Client: The target is a DUF2750 domain-containing protein from the FCB group.

Target sequence: MFKNHIDIRLKHEKFIKKVCETNIVYGLESEDGFATSSSNDLEDEDGEPIGIICFWSEKALANSCVKNNWEEYKPTEINLAEFIENWCIGIDNDGLLIGTNFDQNMFGHEVEGYELILELIDELKKNKKELEFQKFENLADLETQIKEVLE

Starting minibinder: GSDAVRAEALKKLEKLFERQVKKFAADPDADREDLRRFRRRLKRIARREGGKYGLDLPEVAKLVKEARPLFRELLEELVKSKGGLDPEELLEEE

Backbone model:
Amino acid sequence: MFKNHIDIRLKHEKFIKKVCETNIVYGLESEDGFATSSSNDLEDEDGEPIGIICFWSEKALANSCVKNNWEEYKPTEINLAEFIENWCIGIDNDGLLIGTNFDQNMFGHEVEGYELILELIDELKKNKKELEFQKFENLADLETQIKEVLE
Amino acid sequence: GSDAVRAEALKKLEKLFERQVKKFAADPDADREDLRRFRRRLKRIARREGGKYGLDLPEVAKLVKEARPLFRELLEELVKSKGGLDPEELLEEE
Repeated sequence: MFKNHIDIRLKHEKFIKKVCETNIVYGLESEDGFATSSSNDLEDEDGEPIGIICFWSEKALANSCVKNNWEEYKPTEINLAEFIENWCIGIDNDGLLIGTNFDQNMFGHEVEGYELILELIDELKKNKKELEFQKFENLADLETQIKEVLE
Repeated sequence: GSDAVRAEALKKLEKLFERQVKKFAADPDADREDLRRFRRRLKRIARREGGKYGLDLPEVAKLVKEARPLFRELLEELVKSKGGLDPEELLEEE
């Protein structure tokens, strides 16, 4: 009951589809920055759980997590292009993970930022959708550069 | 220039990788799944170090490529000490 890999995967797929439809990603922000959690599965080089920054495809989902240690946080909208080139890249460059559509019990999918970018690009291609970036010419340019890093 | 910054990042990676390989080698119970997680950890460390040095994506890609011979050398030493694992298989999972 508490952990269902099928449910976690389906919520992640919903994240991908929904944000590519709306161009909106939600994070949880306080005066001190965005809310973080810890990986259940992966550790850094010092044996500490890797930090996770969580994002949601819908405001109501993000609000369901505003309790306990996250009581002071509020949902904040992030444009999809900004999410990709600033947050996904920045989080990966910081050695952290991204959590997608965590539920109120804090179960959800954990993914590396560069890998999430590739998943988002695949969905955007299916929708025949482009994005405007400040640092990249287009989705194809971004995809090429990310694949070069990951290969 | 960026070549010098990347060279400094590579020196840092060598020290981090050596430490991580020594820790992994000390684990007598590590299996193939542990090795896959270990390899992904080293790749995350490489990307993180590139980010700390302010490298853009093309420069991070170059850093990762320049670190590959180091990866291979350290993994080959690990495989020899534990037996039974082919470093080519570990590198091919890219």

Consultant: The structures and binding changes discussed here all come from a computer model that evaluates predicted interfaces, and none is measured.

Client: In the binder's third helix, R68 hydrogen bonds to the backbone of the target's E151. What does R68H do?

Consultant: Predicted affinity decreases, and the variant has no reliable docking pose. Histidine is shorter than arginine and mostly uncharged, so it may fail to reach that backbone and offer less attraction to an acidic target. The starting design remains the current lead.

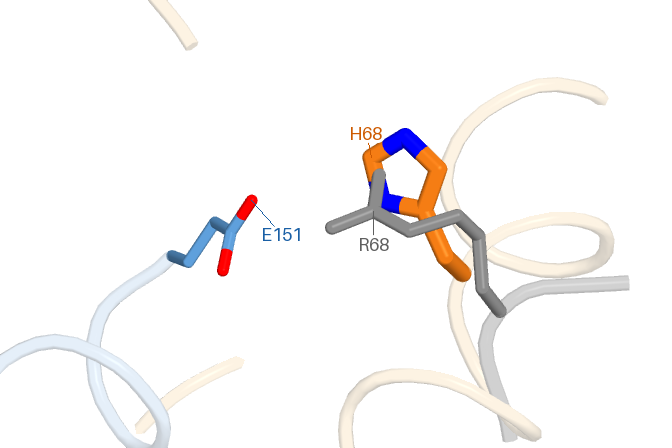
R68H beside the target's E151, with the old side chain gray, the new one orange and target residues blue. Dashes in these pictures mark polar contacts in a single prediction; only those that persist from model to model count as bonds in the text.

Client: The binder's V60, on the same helix, rests against the target's V149. How does V60G fare?

Consultant: It is predicted to bind far worse, with no trustworthy placement on the target, so valine stays. Glycine has no side chain to cover V149 and tends to destabilize helices. Either effect could contribute.

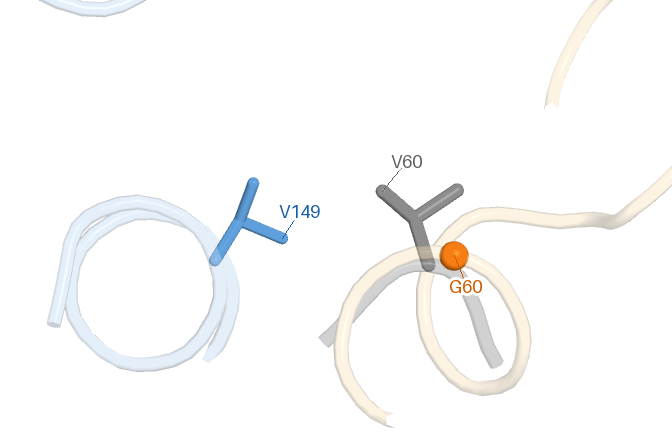
V60G and the target's V149.

Client: In the binder's second helix, R44 lies against the target's E112 and forms a salt bridge with it. What about R44Y?

Consultant: The modelled interaction gets much weaker, and the substitution is dropped. The pose is too uncertain to assign new contacts, but tyrosine cannot supply a positive charge to pair with the glutamate, which is a likely cause.

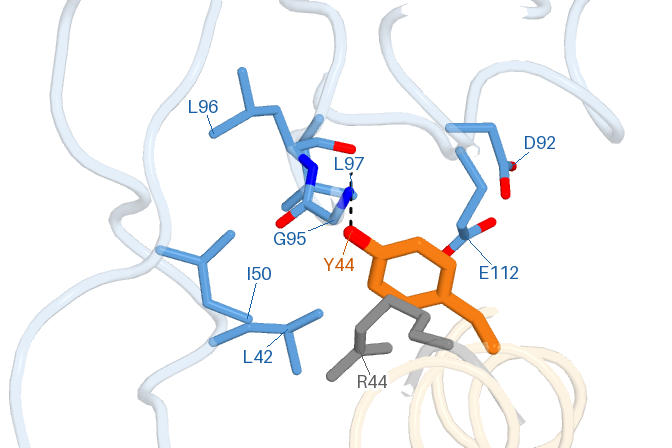
R44Y among target residues including L42, D92, L97 and E112.

Client: The next variant combines R41M and E94R. The binder's R41, in helix two, hydrogen bonds to the backbone of the target's E43, while the binder's E94, at the end of its chain, only grazes the target's E151.

Consultant: Predicted affinity increases, and this variant becomes the current lead. The binder's M41 now packs against the target's E45, its R94 makes no lasting contact, and its Q20 loses a hydrogen bond to the backbone of that same E45. Methionine may suit the nonpolar stem of the glutamate, while E94R makes the binder more positive overall, which could help with an acidic partner. Neither substitution is tested alone, so the credit cannot be assigned.

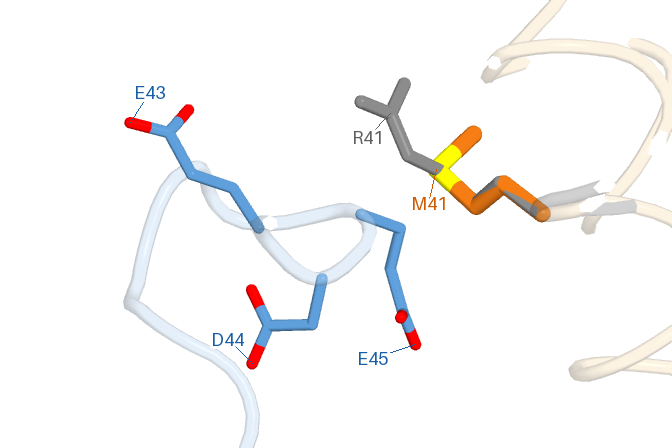
R41M beside the target's E43, D44 and E45.

Client: R47, also in the binder's second helix, forms salt bridges with the target's D92 and E112 and packs against D92, Y114, V149 and L150. What happens with R47Y?

Consultant: This variant is predicted to bind much worse than the current lead and has no dependable pose, so it is set aside. Arginine seems to do two jobs here: its tip pairs with acids, and its long stem lies along nonpolar groups. A rigid, neutral ring might offer some packing, but cannot replace the charge.

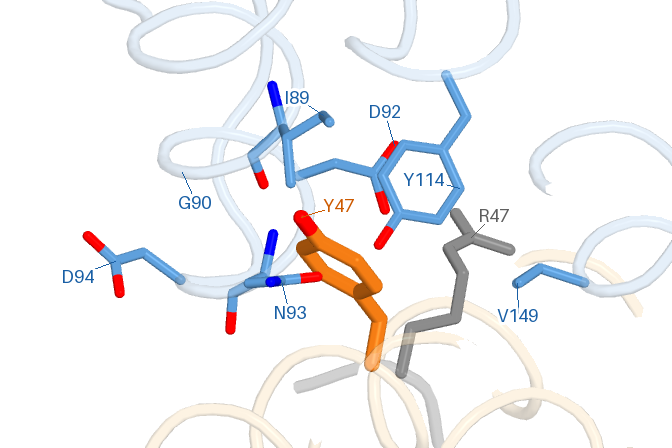
R47Y laid onto the earlier design's pose, near target residues including D92, Y114 and V149.

Client: What about R44Y together with V60L? In the current lead, the binder's R44 still pairs with the target's E112, and its V60 touches the target's V149.

Consultant: Predicted affinity decreases sharply, the docking is uncertain, and neither substitution is kept. R44Y already caused a large predicted loss on its own, so it could account for this result. We learn little about leucine at position 60, except that it does not rescue the variant.

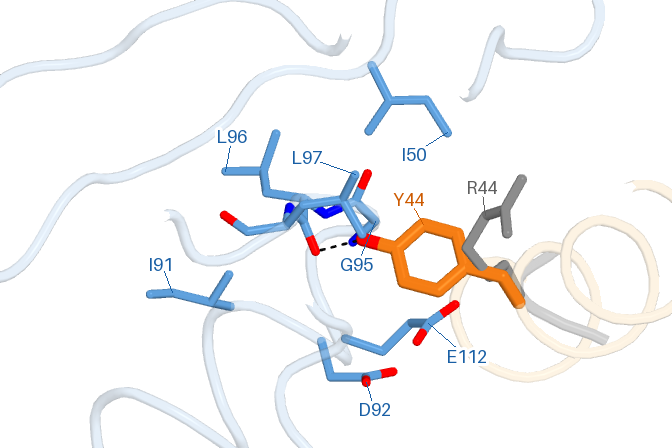
R44Y with surrounding target residues including I50, D92, L97 and E112.

Client: The binder's R48, in helix two, forms a salt bridge with the target's E45 and sits against the target's D94 and G95. How does R48K compare?

Consultant: The modelled interaction is essentially unchanged, and the current lead keeps its arginine. Lysine preserves both the salt bridge and the packing, and the binder's Q20 regains its hydrogen bond to the backbone of the target's E45. A long, positive side chain appears to be enough here, whichever of the two supplies it.

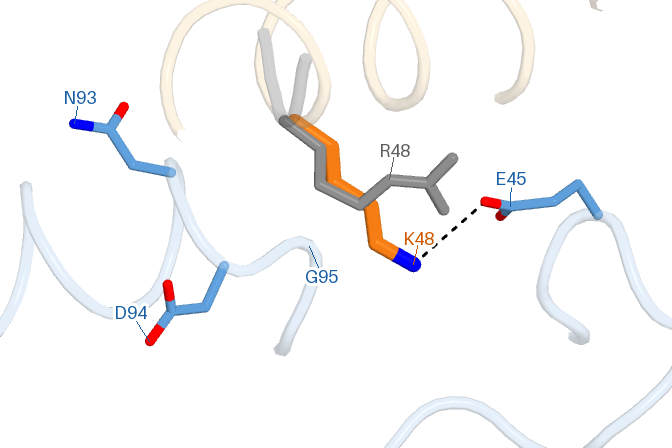
R48K near the target's E45, N93, D94 and G95.

Client: Another variant pairs R37Y with A61L. The binder's R37, in helix two, hydrogen bonds to the backbone of the target's D41. Its A61, in helix three, sits against the target's E148 and V149.

Consultant: The pair is predicted to bind far worse, without a credible pose, and is not carried forward. Leucine may be too bulky where alanine lets two helices approach closely, and tyrosine may fail to reproduce the arginine's hydrogen bond. This variant cannot separate those possibilities.

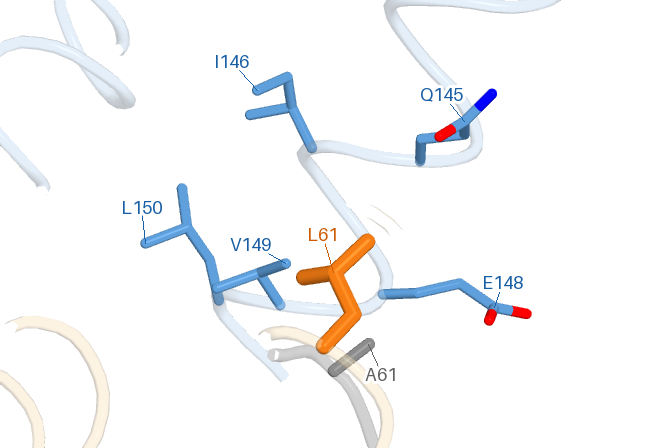
A61L laid onto the earlier design's pose, near target residues including Q145, E148 and V149.

Client: K65, in the binder's third helix, forms a salt bridge with the target's E148. What does K65E do?

Consultant: Predicted affinity decreases steeply, so lysine stays. The new glutamate makes no consistent contact with the target. Reversing the charge removes an attraction and puts an acid near another acid, so repulsion probably adds to the cost of the lost bridge.

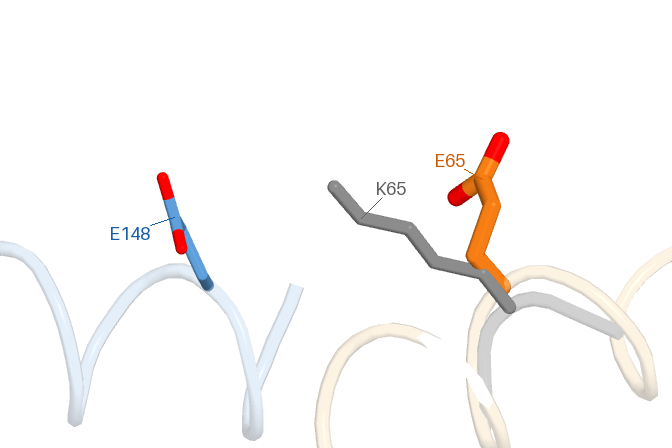
K65E and the target's E148.

Client: How about R37Q with R47M? The binder's R37 reaches the backbone of the target's D41, and its R47 bridges the target's D92 and E112 while packing against Y114, V149 and L150.

Consultant: The modelled interaction gets far weaker, no pose can be trusted, and the current lead stands. Methionine resembles arginine's stem but lacks its charged tip. That fits the R47Y result in suggesting that position 47 needs its charge, although R37Q removes a second positive charge and may share the responsibility.

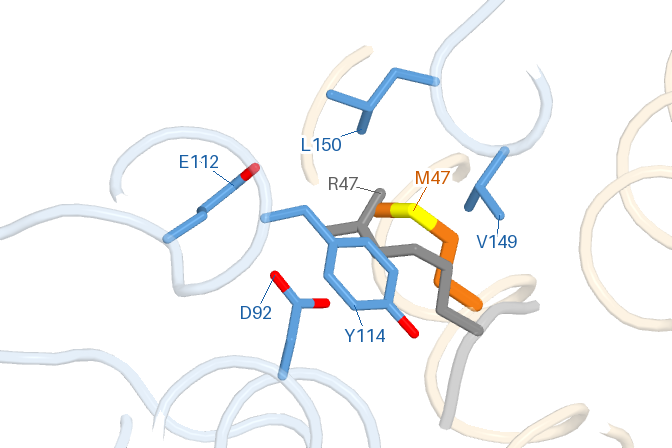
R47M among the target's D92, E112, Y114, V149 and L150.

Client: L13, in the binder's first helix, has no persistent contact with the target. What is the result of L13V?

Consultant: It is predicted to bind better and joins R41M and E94R in the current lead. The valine makes no persistent contact either, so the interface does not explain the gain. A subtle change in how the binder's own helices pack is possible, but that is speculation.

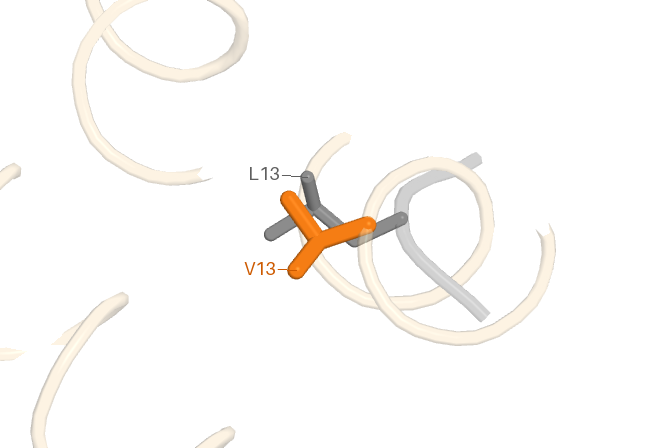
L13V, with no target residue close enough to be drawn.

Client: Back at the binder's V60, which touches the target's V149, what happens with V60M?

Consultant: Predicted affinity increases, making this the current lead. Methionine still packs against V149. Nearby, the binder's P58 gains contact with the target's Q145, while the binder's L57 loses contact with V149. The longer, flexible side chain may let helix three settle more favorably on the target. Taken with the glycine result, this suggests that position 60 benefits from a substantial nonpolar side chain.

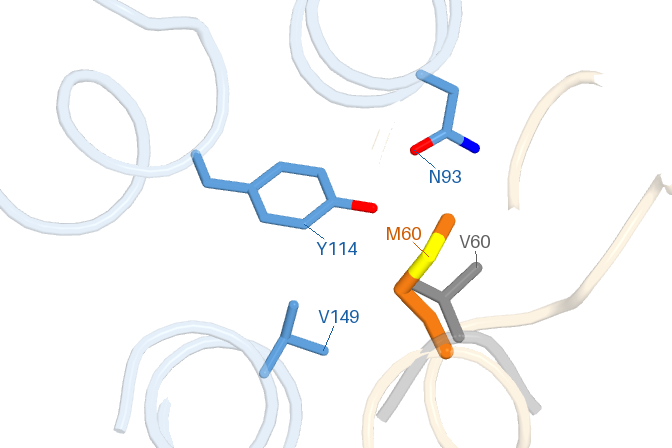
V60M near the target's N93, Y114 and V149.

Client: What about R37F alone, replacing the binder arginine that hydrogen bonds to the backbone of the target's D41?

Consultant: The variant is predicted to bind worse, and arginine is retained. Phenylalanine packs against the target's L42, but the hydrogen bond is gone. The new nonpolar contact apparently does not make up for losing a hydrogen bond donor and a positive charge beside this acidic loop. The earlier tyrosine and glutamine variants fit that reading, though each carries a second substitution.

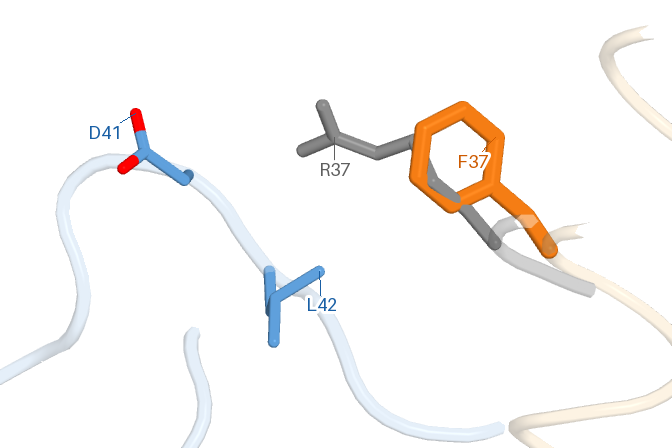
R37F beside the target's D41 and L42.

Client: The binder's R44 still packs against the target's E112 and forms a salt bridge with it. How does R44N fare?

Consultant: The modelled interaction gets much weaker, so the current lead is unchanged. Asparagine only brushes E112. The binder's R37 also loses its hydrogen bond to the target's D41, and the binder's I45 loses its packing against the target's E45. In helix three, L57 regains contact with the target's V149 and K65 recovers a salt bridge to the target's E148 that the current lead lacks, but these evidently do not compensate. Both a large and a small neutral residue now fall short at position 44, which points to a need for charge as well as reach.

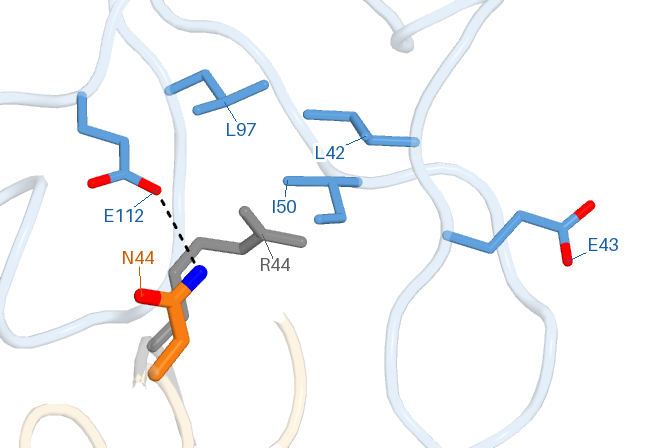
R44N with target residues including L42, E43 and E112.

Client: Consider R6I with L90V. R6 is in the binder's first helix and L90 in its fourth, and neither keeps any contact with the target.

Consultant: Predicted affinity stays about level, and neither substitution is adopted. The new residues also make no regular contact with the target, which probably explains the tolerance. It also suggests that not every arginine on the binder matters equally.

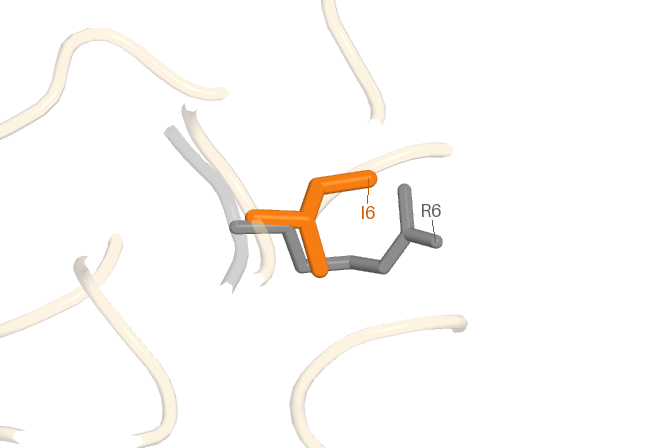
R6I, with no target residue near enough to be shown.

Client: The binder's I45, in helix two, packs against the target's E45. What does I45M do?

Consultant: It is predicted to bind about as well as the current lead, which keeps isoleucine. Methionine packs against the same glutamate, so either nonpolar side chain seems able to provide that contact.

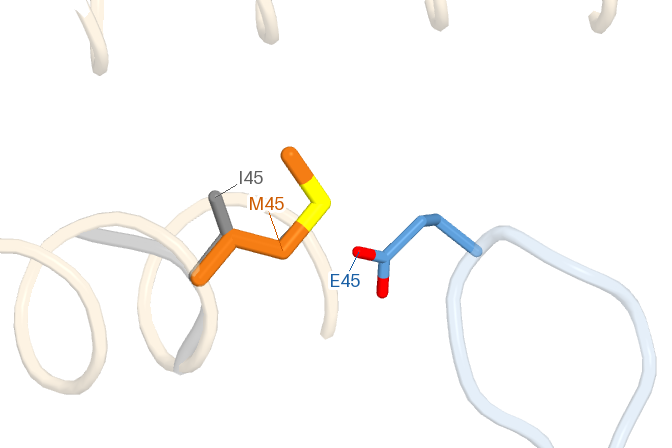
The binder's I45M substitution beside the target's E45.

Client: Which design comes out best overall?

Consultant: The one carrying L13V, R41M, V60M and E94R. It is predicted to bind far better than the starting design, and its interface is modelled with confidence.

Final sequence: GSDAVRAEALKKVEKLFERQVKKFAADPDADREDLRRFRRMLKRIARREGGKYGLDLPEMAKLVKEARPLFRELLEELVKSKGGLDPEELLEER

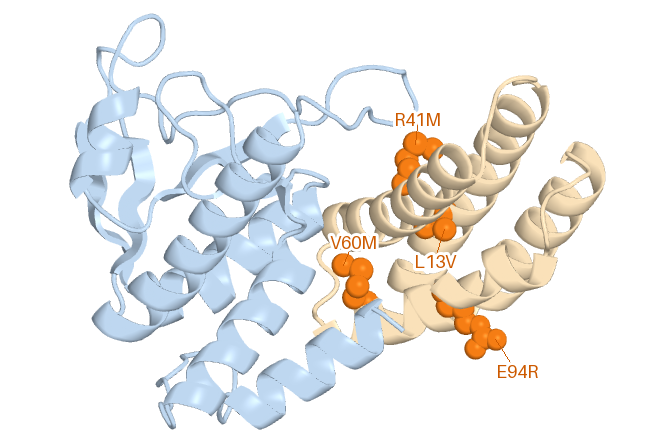
The whole final complex, with the target pale blue, the binder pale orange and the side chains that differ from the start shown as orange spheres.

Client: So what does this target want from a binder?

Consultant: The predictions favor long, positive side chains along the binder's second helix, facing the target's acidic groups. Arginine is preferred at 44 for the target's E112, at 47 for D92, E112 and the neighboring nonpolar residues, and at 37 for the backbone of D41. Position 48 accepts arginine or lysine opposite the target's E45, and the binder's M41 and either isoleucine or methionine at 45 pack against that same glutamate. The binder's R40 also bridges the target's E112 and E115, though it is never varied.

On helix three, the predictions favor nonpolar packing, with methionine at 60 against the target's V149. The binder's L57, also never varied, touches the target's I89, Y114, F136, Q145 and I146. Keeping alanine at 61 is the cautious choice, since leucine is tried only in a pair. Lysine at 65 and arginine at 68 fare better than the replacements tried, although neither holds a steady contact in the final model.

The changes to avoid, by these predictions, are neutral residues at binder positions 37, 44 and 47, glycine at 60, and an acid at 65 facing the target's E148.